The target was the bacterial toxin YoeB.

Target sequence: MQISFTPEAWEDYLYWQKFDKKMLRRINELIKDAMHEPFSGKGKPEPLKFELQGYWSRRLDQEHRLVYKVLDDSLMIIAARFHYNRLNSKN

Starting binder: MAKKYKVIAILVDKKTGKKIKIEILIEAYKATEEEVKEGAENLVEYFADDPDNTKIEVVVKEIN

Predicted complex (target, then binder):
């Protein structure tokens, strides 16, 4: 049972650990759920498209998403304070 | 350049003896080993079916 965090994802995780532990608990809940059922379950899992095809998203709240990729026996966490600020910020 | 940490967590249910091994690879630009361990401990607790009756051991090591 393996989990990995990119540097950006780990920064997101630590942000929530410092500033909103309720959000951190939500993130942990969704990570656990995704390890058991990667493509269904809590947070309305949805596949992402285009340059993020192959990645999945679950809702943390209205503004934030948990973004991950499913590998053979592991889950790679890509972002946990997404897309509101990072992927859409410069258009 | 990001630092890499390997986390190994062993969870043992005291009632059933069932063991879960969780491996976490964390890439981080600025995190200390202590910060990594704290975050990892918070995460792996959610994998215990019965946290009050589960022994959790977490080891963190910087790699590369």

All structures and binding effects here are model predictions, and experiments might show something different.

## Design 1: G39→L

Modeling suggested that, upon G39→L, the binder gained affinity for the target. The glycine, in the binder's helix, had made backbone hydrogen bonds to target Y13 and Q17. Leucine lay against both and also reached target W10, probably covering aromatic surface that glycine had left bare. Elsewhere, binder K21 gained a backbone hydrogen bond with target M1, while binder E38 and N42 let go of Q17. The swap was carried forward.

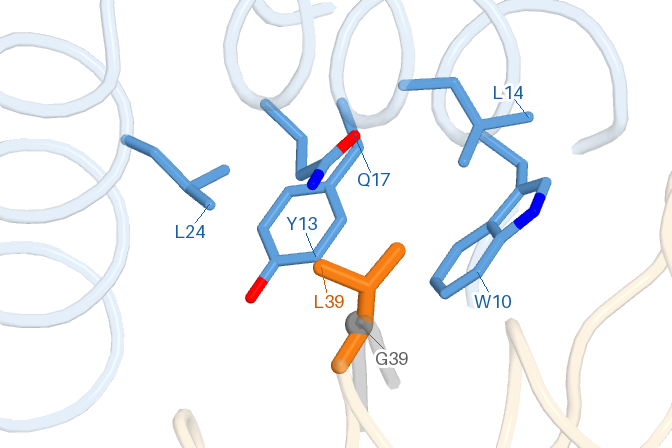
G39→L beside target W10, Y13 and Q17, with the old side chain in gray, the new one in orange and target residues in blue. These views use one predicted model apiece and draw its polar contacts as dashes; some don't hold up in repeat predictions, and the text doesn't count them.

## Design 2: F47→I

With F47→I, binding was predicted to be poorer than for the best design so far. From the binder's helix, phenylalanine had spanned target M1, I3, K32 and M35, whereas isoleucine kept only M35. Binder K21 and I22 also lost M1. The smaller, branched side chain seemed unable to cover this broad patch, and a new salt bridge between binder D49 and target K32 did not compensate.

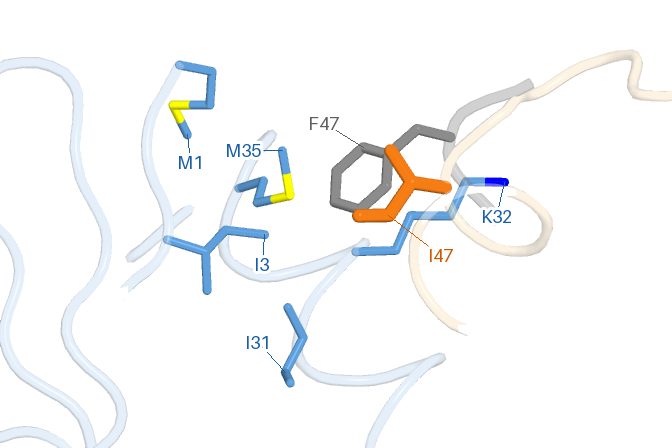
F47→I among target M1, I3, I31, K32 and M35.

## Design 3: E23→P and L43→V

In the E23→P, L43→V variant, modeled recognition of the target was poorer than in the best design so far. Binder E23, in the second strand, had paired its backbone with target M1 and I3. Proline, which has no amide hydrogen to donate, kept only the I3 pairing. In the binder's helix, valine held target F5 and met Y13 but lost leucine's reach to N28 and I31. Either swap could have been responsible.

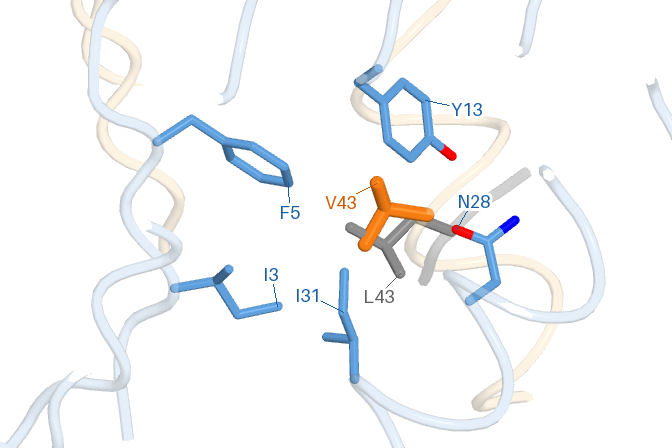
L43→V near target F5, Y13, N28 and I31.

## Design 4: E23→I and A31→S

The E23→I, A31→S variant showed improved predicted binding. Isoleucine, which suits a strand, preserved the backbone pairing with target M1 and I3 and rested against Q2. In a binder loop, A31 had only grazed target W10, and serine formed a hydrogen bond to it. Neither swap was tested alone, so the credit could not be divided. Both were carried forward with G39→L.

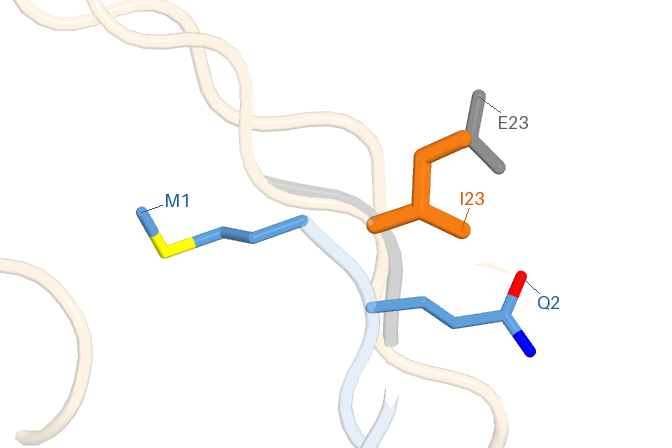
E23→I beside target M1 and Q2.

## Design 5: A2→I and I26→V

Modeling suggested that, upon A2→I and I26→V, the binder retained about the same affinity. Isoleucine at loop position 2 made fuller contact with target P7 than alanine had, and valine in the second strand still met target W10. The extra loop contact brought no evident benefit, and neither swap was kept.

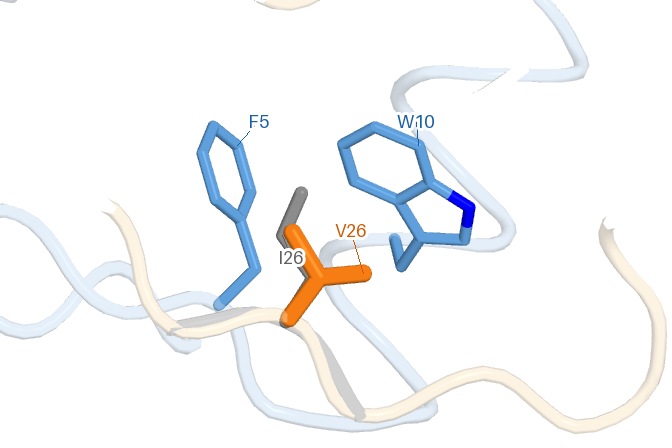
I26→V next to target F5 and W10.

## Design 6: I24→R and I26→F

With I24→R and I26→F, binding was expected to be far poorer. Binder I24 had rested on the nonpolar target residues I3 and F5, and binder I26 on target W10. The strand pairing now slipped by a residue: arginine took over binder I23's backbone bond to target M1, and phenylalanine paired with target I3. Avoiding a buried charge or making room for a ring could each have driven the slip.

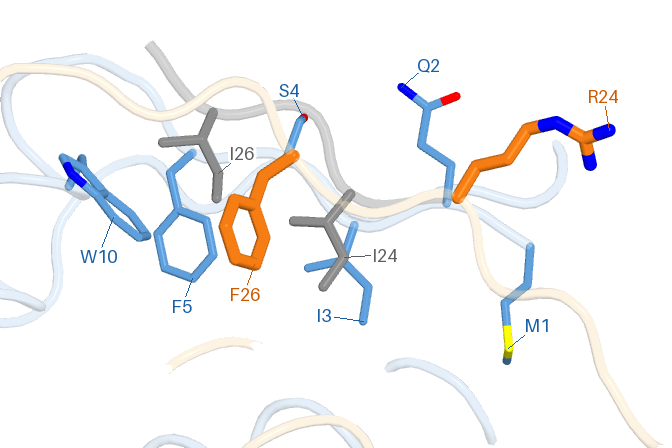
I24→R and I26→F along target M1 to F5 and W10.

## Design 7: I26→Y and E27→I

In the I26→Y, E27→I variant, computed recognition was far poorer than in the best design so far. The strand slipped again. Tyrosine took the backbone pairing with target F5 from binder position 27, which inherited the contact with target W10. Together with design 6, this suggested that an aromatic ring did not fit at position 26, though it was never tried alone.

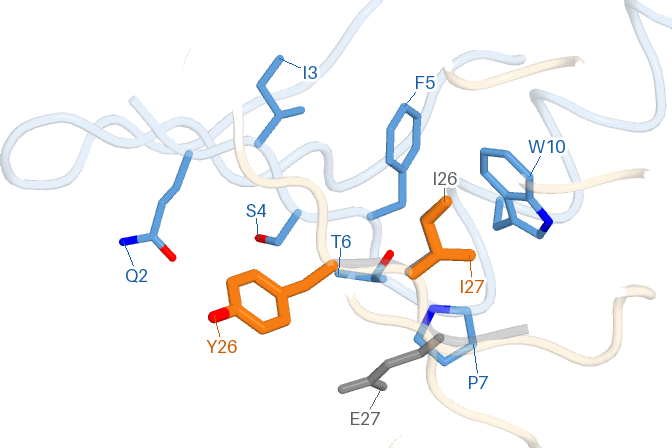
I26→Y and E27→I along target Q2 to P7 and W10.

## Design 8: I26→V and N42→L

The I26→V, N42→L variant showed essentially unchanged binding in the model. Valine maintained the contact with target W10. In the binder's helix, N42 had only brushed target N28, and leucine made similarly faint contact with target L24 and N28, apparently burying little. Neither swap was adopted.

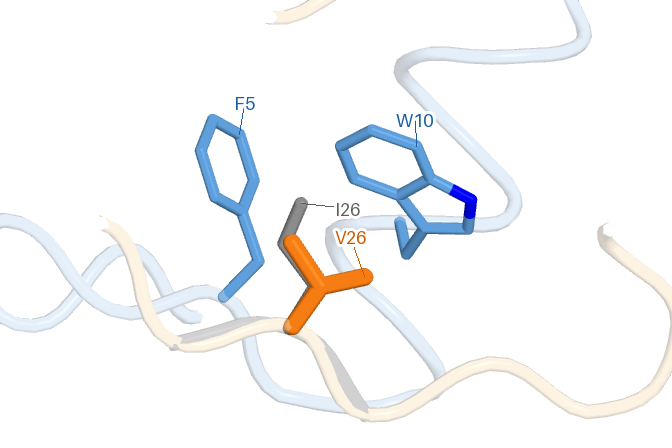
I26→V with target F5 and W10.

## Design 9: I26→V

Modeling suggested that, upon I26→V alone, the binder retained its affinity. Valine, one carbon smaller but branched like isoleucine, still lay against target W10. Binder I24 lost its contact with target I3 at no apparent cost. The best design so far kept I26.

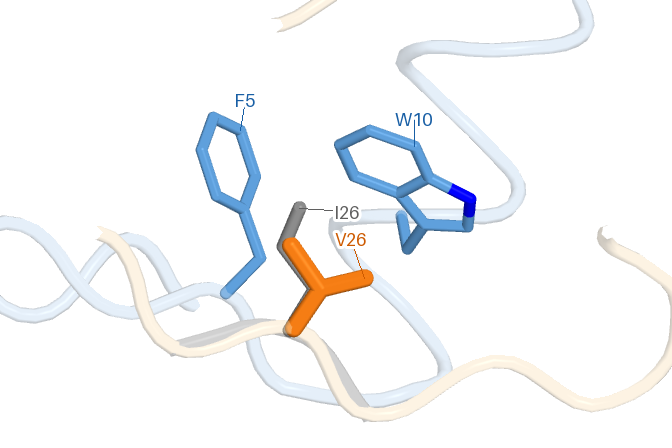
The single swap I26→V near target F5 and W10.

## Design 10: L25→H and I26→V

With L25→H and I26→V, binding was predicted to be comparable. Binder L25 had lain across target Q2 and S4 while its backbone paired with I3 and F5. Histidine kept the pairing and the S4 contact and hydrogen-bonded to Q2, while valine stayed on target W10. The polar face of the target strand appeared to accept either side chain at position 25. Neither swap was kept.

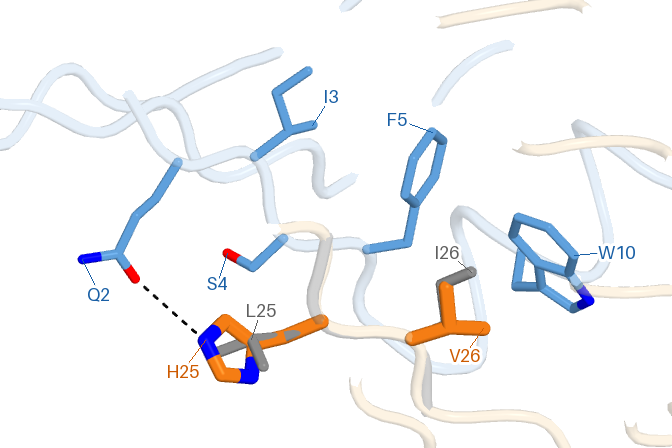
L25→H and I26→V beside target Q2 to F5 and W10.

## Design 11: I26→L and L43→F

In the I26→L, L43→F variant, predicted recognition was far poorer than in the best design so far. Leucine at 26 still met target W10. Phenylalanine at 43 kept target N28 and I31 but traded F5 for I3. Binder E27 lost its backbone bond to F5, and binder I24 and A28 lost I3 and W10, respectively. The larger ring may have crowded the strand, although the altered branching at 26 could also have contributed.

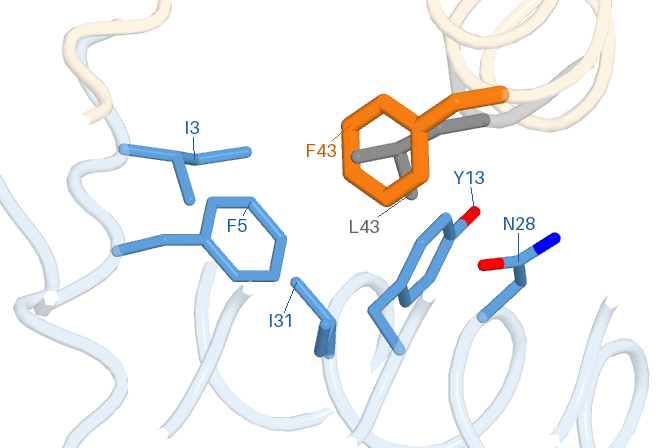
L43→F among target I3, F5, Y13, N28 and I31.

## Design 12: L25→H and N42→L

The L25→H, N42→L variant showed about the same computed binding. Histidine again hydrogen-bonded to target Q2 and left the strand pairing intact. Leucine at 42 only skimmed target Q17, L24 and N28. The new hydrogen bond may simply have replaced one to water, and neither swap went forward.

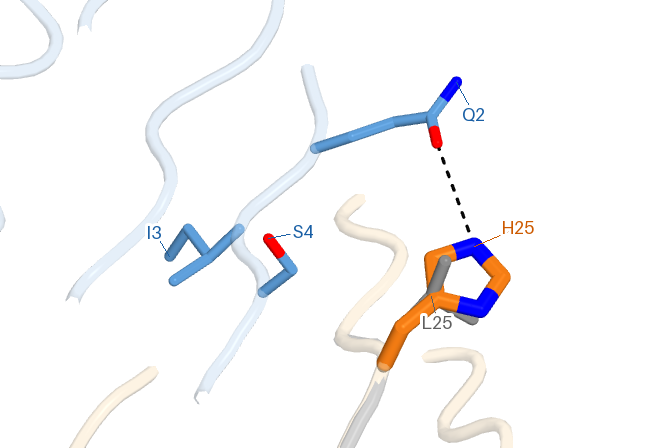
L25→H facing target Q2, I3 and S4.

## Design 13: A28→S and Y29→W

Modeling suggested that, upon A28→S and Y29→W, affinity stayed about level. Serine, at the end of the binder's second strand, kept alanine's contact with target W10. In the following loop, tryptophan added target E8 to the P7 and E11 that tyrosine had touched. Binder K30 also gained a salt bridge with target E11 and a contact with L14. The contacts did not explain the lack of gain, and the swaps were left out.

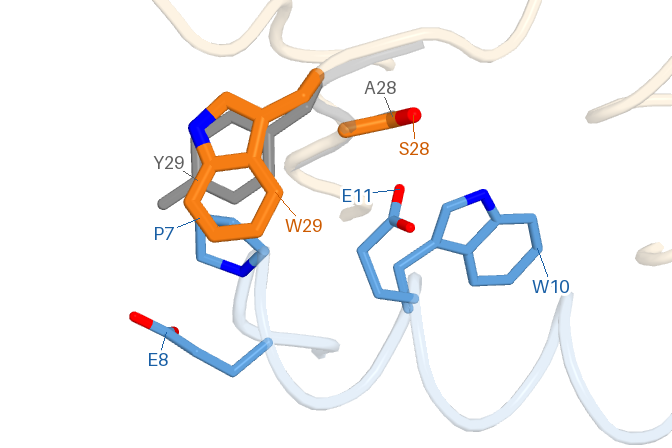
A28→S and Y29→W near target P7, E8, W10 and E11.

## Design 14: K21→L and S31→L

With K21→L and S31→L, binding was expected to be much poorer. Binder K21, in the second strand, had paired its backbone with target M1, whereas leucine settled among target M1, I3 and M35. The binder shifted, and its I22 took over pairing with M1. Leucine at 31, lacking a hydroxyl, lost the hydrogen bond to target W10. The new nonpolar side chain at 21 may have pulled the strand out of register, but the swaps were not separated.

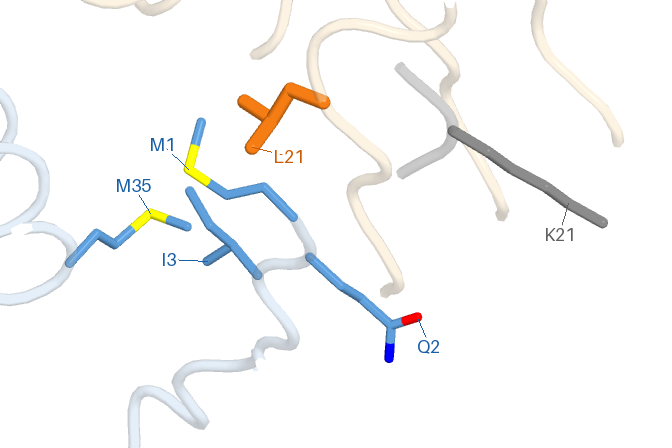
K21→L near target M1, Q2, I3 and M35, with the old binder laid onto the new pose.

## Design 15: A2→E and I22→P

In the A2→E, I22→P variant, modeled recognition was far poorer than in the best design so far. Glutamate lost alanine's faint contact with target P7. Proline touched target I3 and M35 in place of M1, and backbone bonds broke at both ends of the binder's strand, at K21 and E27. Distortion of the strand by proline seemed the likelier cause, though it was not isolated.

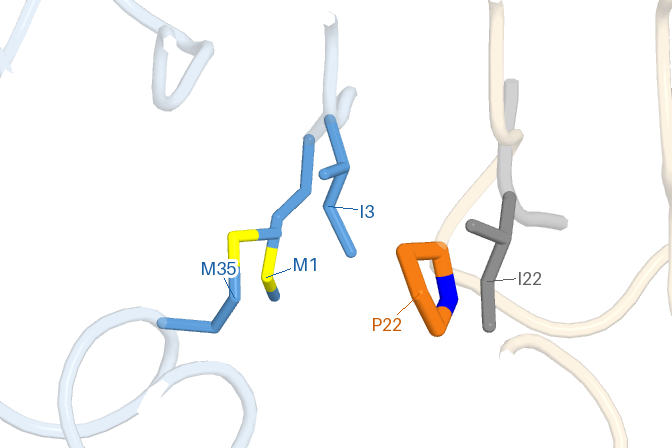
I22→P beside target M1, I3 and M35.

## Design 16: Y46→Q and F47→N

The Y46→Q, F47→N variant showed reduced predicted binding. In the binder's helix, Y46 had leaned on target N28, E29 and K32, and F47 had covered target M1, I3, I31, K32 and M35. Glutamine hydrogen-bonded to target N28 and the R25 backbone, but asparagine kept only K32. These polar bonds, even with a salt bridge from binder D49 to K32, apparently could not replace the surface the rings had buried.

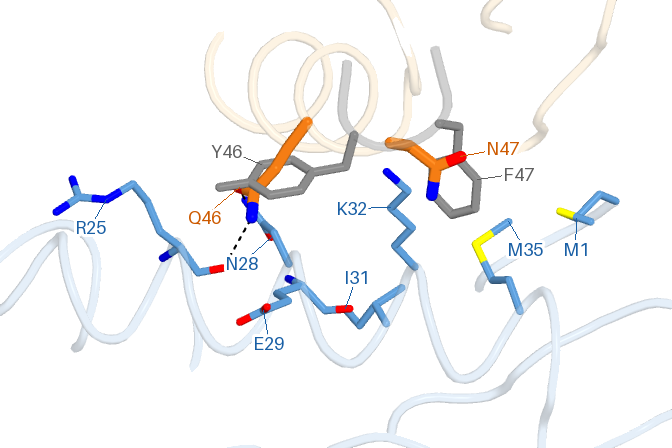
Y46→Q and F47→N with target M1, R25, N28, E29, I31, K32 and M35.

## Design 17: N42→L

Modeling suggested that, upon N42→L alone, the binder retained its affinity. Leucine, like asparagine, scarcely reached target N28. In line with designs 8 and 12, this helix position seemed too peripheral for a nonpolar side chain to help, and N42 stayed.

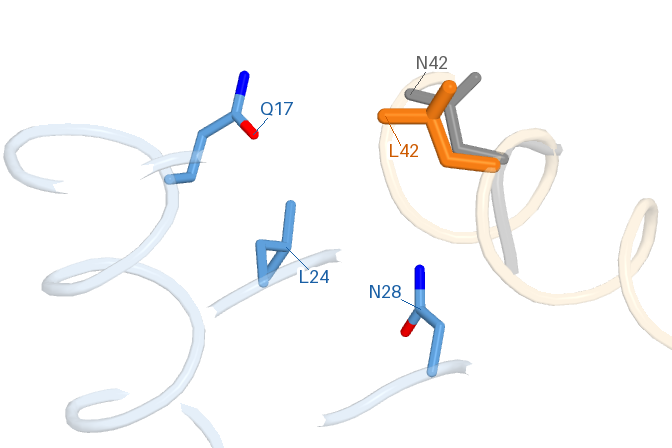
N42→L near target Q17, L24 and N28.

## Design 18: I22→E and L25→F

With I22→E and L25→F, binding was predicted to be far poorer. Both swaps lay in the pairing strand, where binder I22 had touched target M1 and binder L25 had covered target Q2 and S4. The model could not place this binder reliably, so there were no new contacts to explain the loss. A charge beside M1 and a bulkier side chain at 25 were both possible causes.

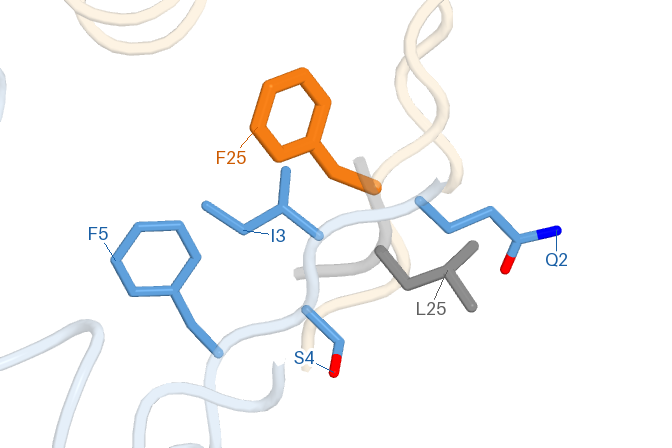
L25→F with target Q2, I3, S4 and F5.

## Design 19: A2→V and I24→G

In the A2→V, I24→G variant, computed recognition was poorer than in the best design so far. Valine met target P7, as isoleucine had without evident effect in design 5. Glycine gave up target F5 and hardly reached I3, and neighboring binder L25 lost target Q2 and S4. Glycine was the more plausible cause, since it removes a nonpolar side chain and tends to loosen a strand, but it was not tested alone.

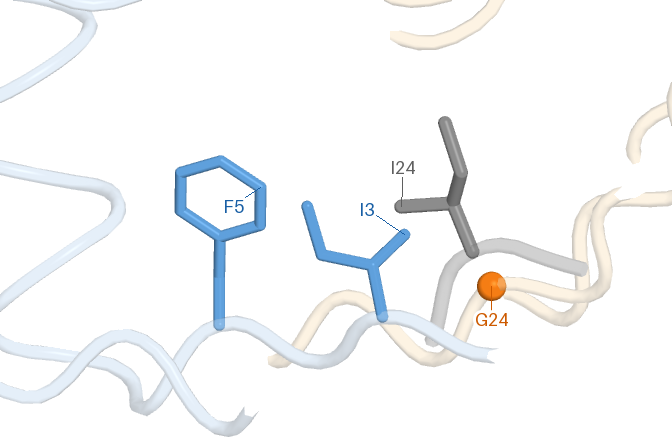
I24→G beside target I3 and F5.

## The best design

Design 4, carrying E23→I, A31→S and G39→L, was the best overall. It was predicted to bind far better than the starting binder, and its interface was modeled with confidence.

Final binder: MAKKYKVIAILVDKKTGKKIKIIILIEAYKSTEEEVKELAENLVEYFADDPDNTKIEVVVKEIN

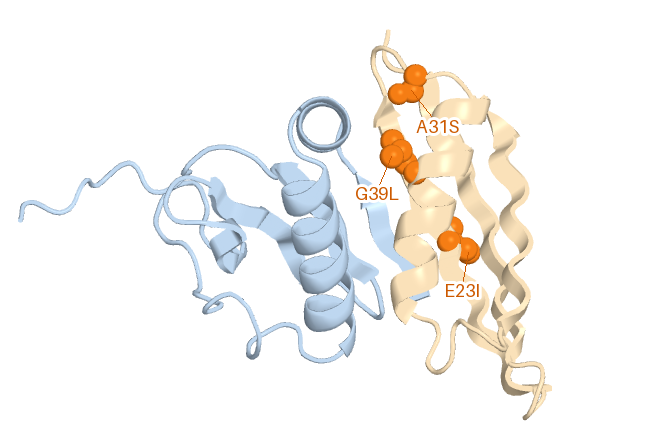
The whole final complex, with the target in pale blue, the binder in pale orange and the side chains from E23→I, A31→S and G39→L as orange spheres.

## What YoeB wants from a binder

The predictions favored a binder strand, residues 21 to 27, paired backbone to backbone with target M1 to F5. They favored isoleucines at binder positions 22 to 24, and isoleucine or valine at 26 against target W10. Position 25 accepted leucine or histidine. A small hydrogen-bonding side chain at 31 also met W10, though its benefit was seen only together with binder I23.

On the binder's helix, they favored leucine at 39 over target W10, Y13 and Q17, the only gain traced to a single swap. They also favored leucine at 43 against target F5, N28 and I31, and aromatic rings at 46 and 47 along the target helix, with binder F47 bridging to target M1 and I3. Extra contacts from binder positions 2, 29 and 42 brought no predicted gain.

The predictions disfavored a smaller side chain at 47. On the less certain evidence of paired swaps, they also argued against proline or glycine in the pairing strand, charge at 22 or 24, a ring at 26, a change of size at 43, and leucines at 21 and 31. Every design that shifted the strand's register was predicted to bind far worse.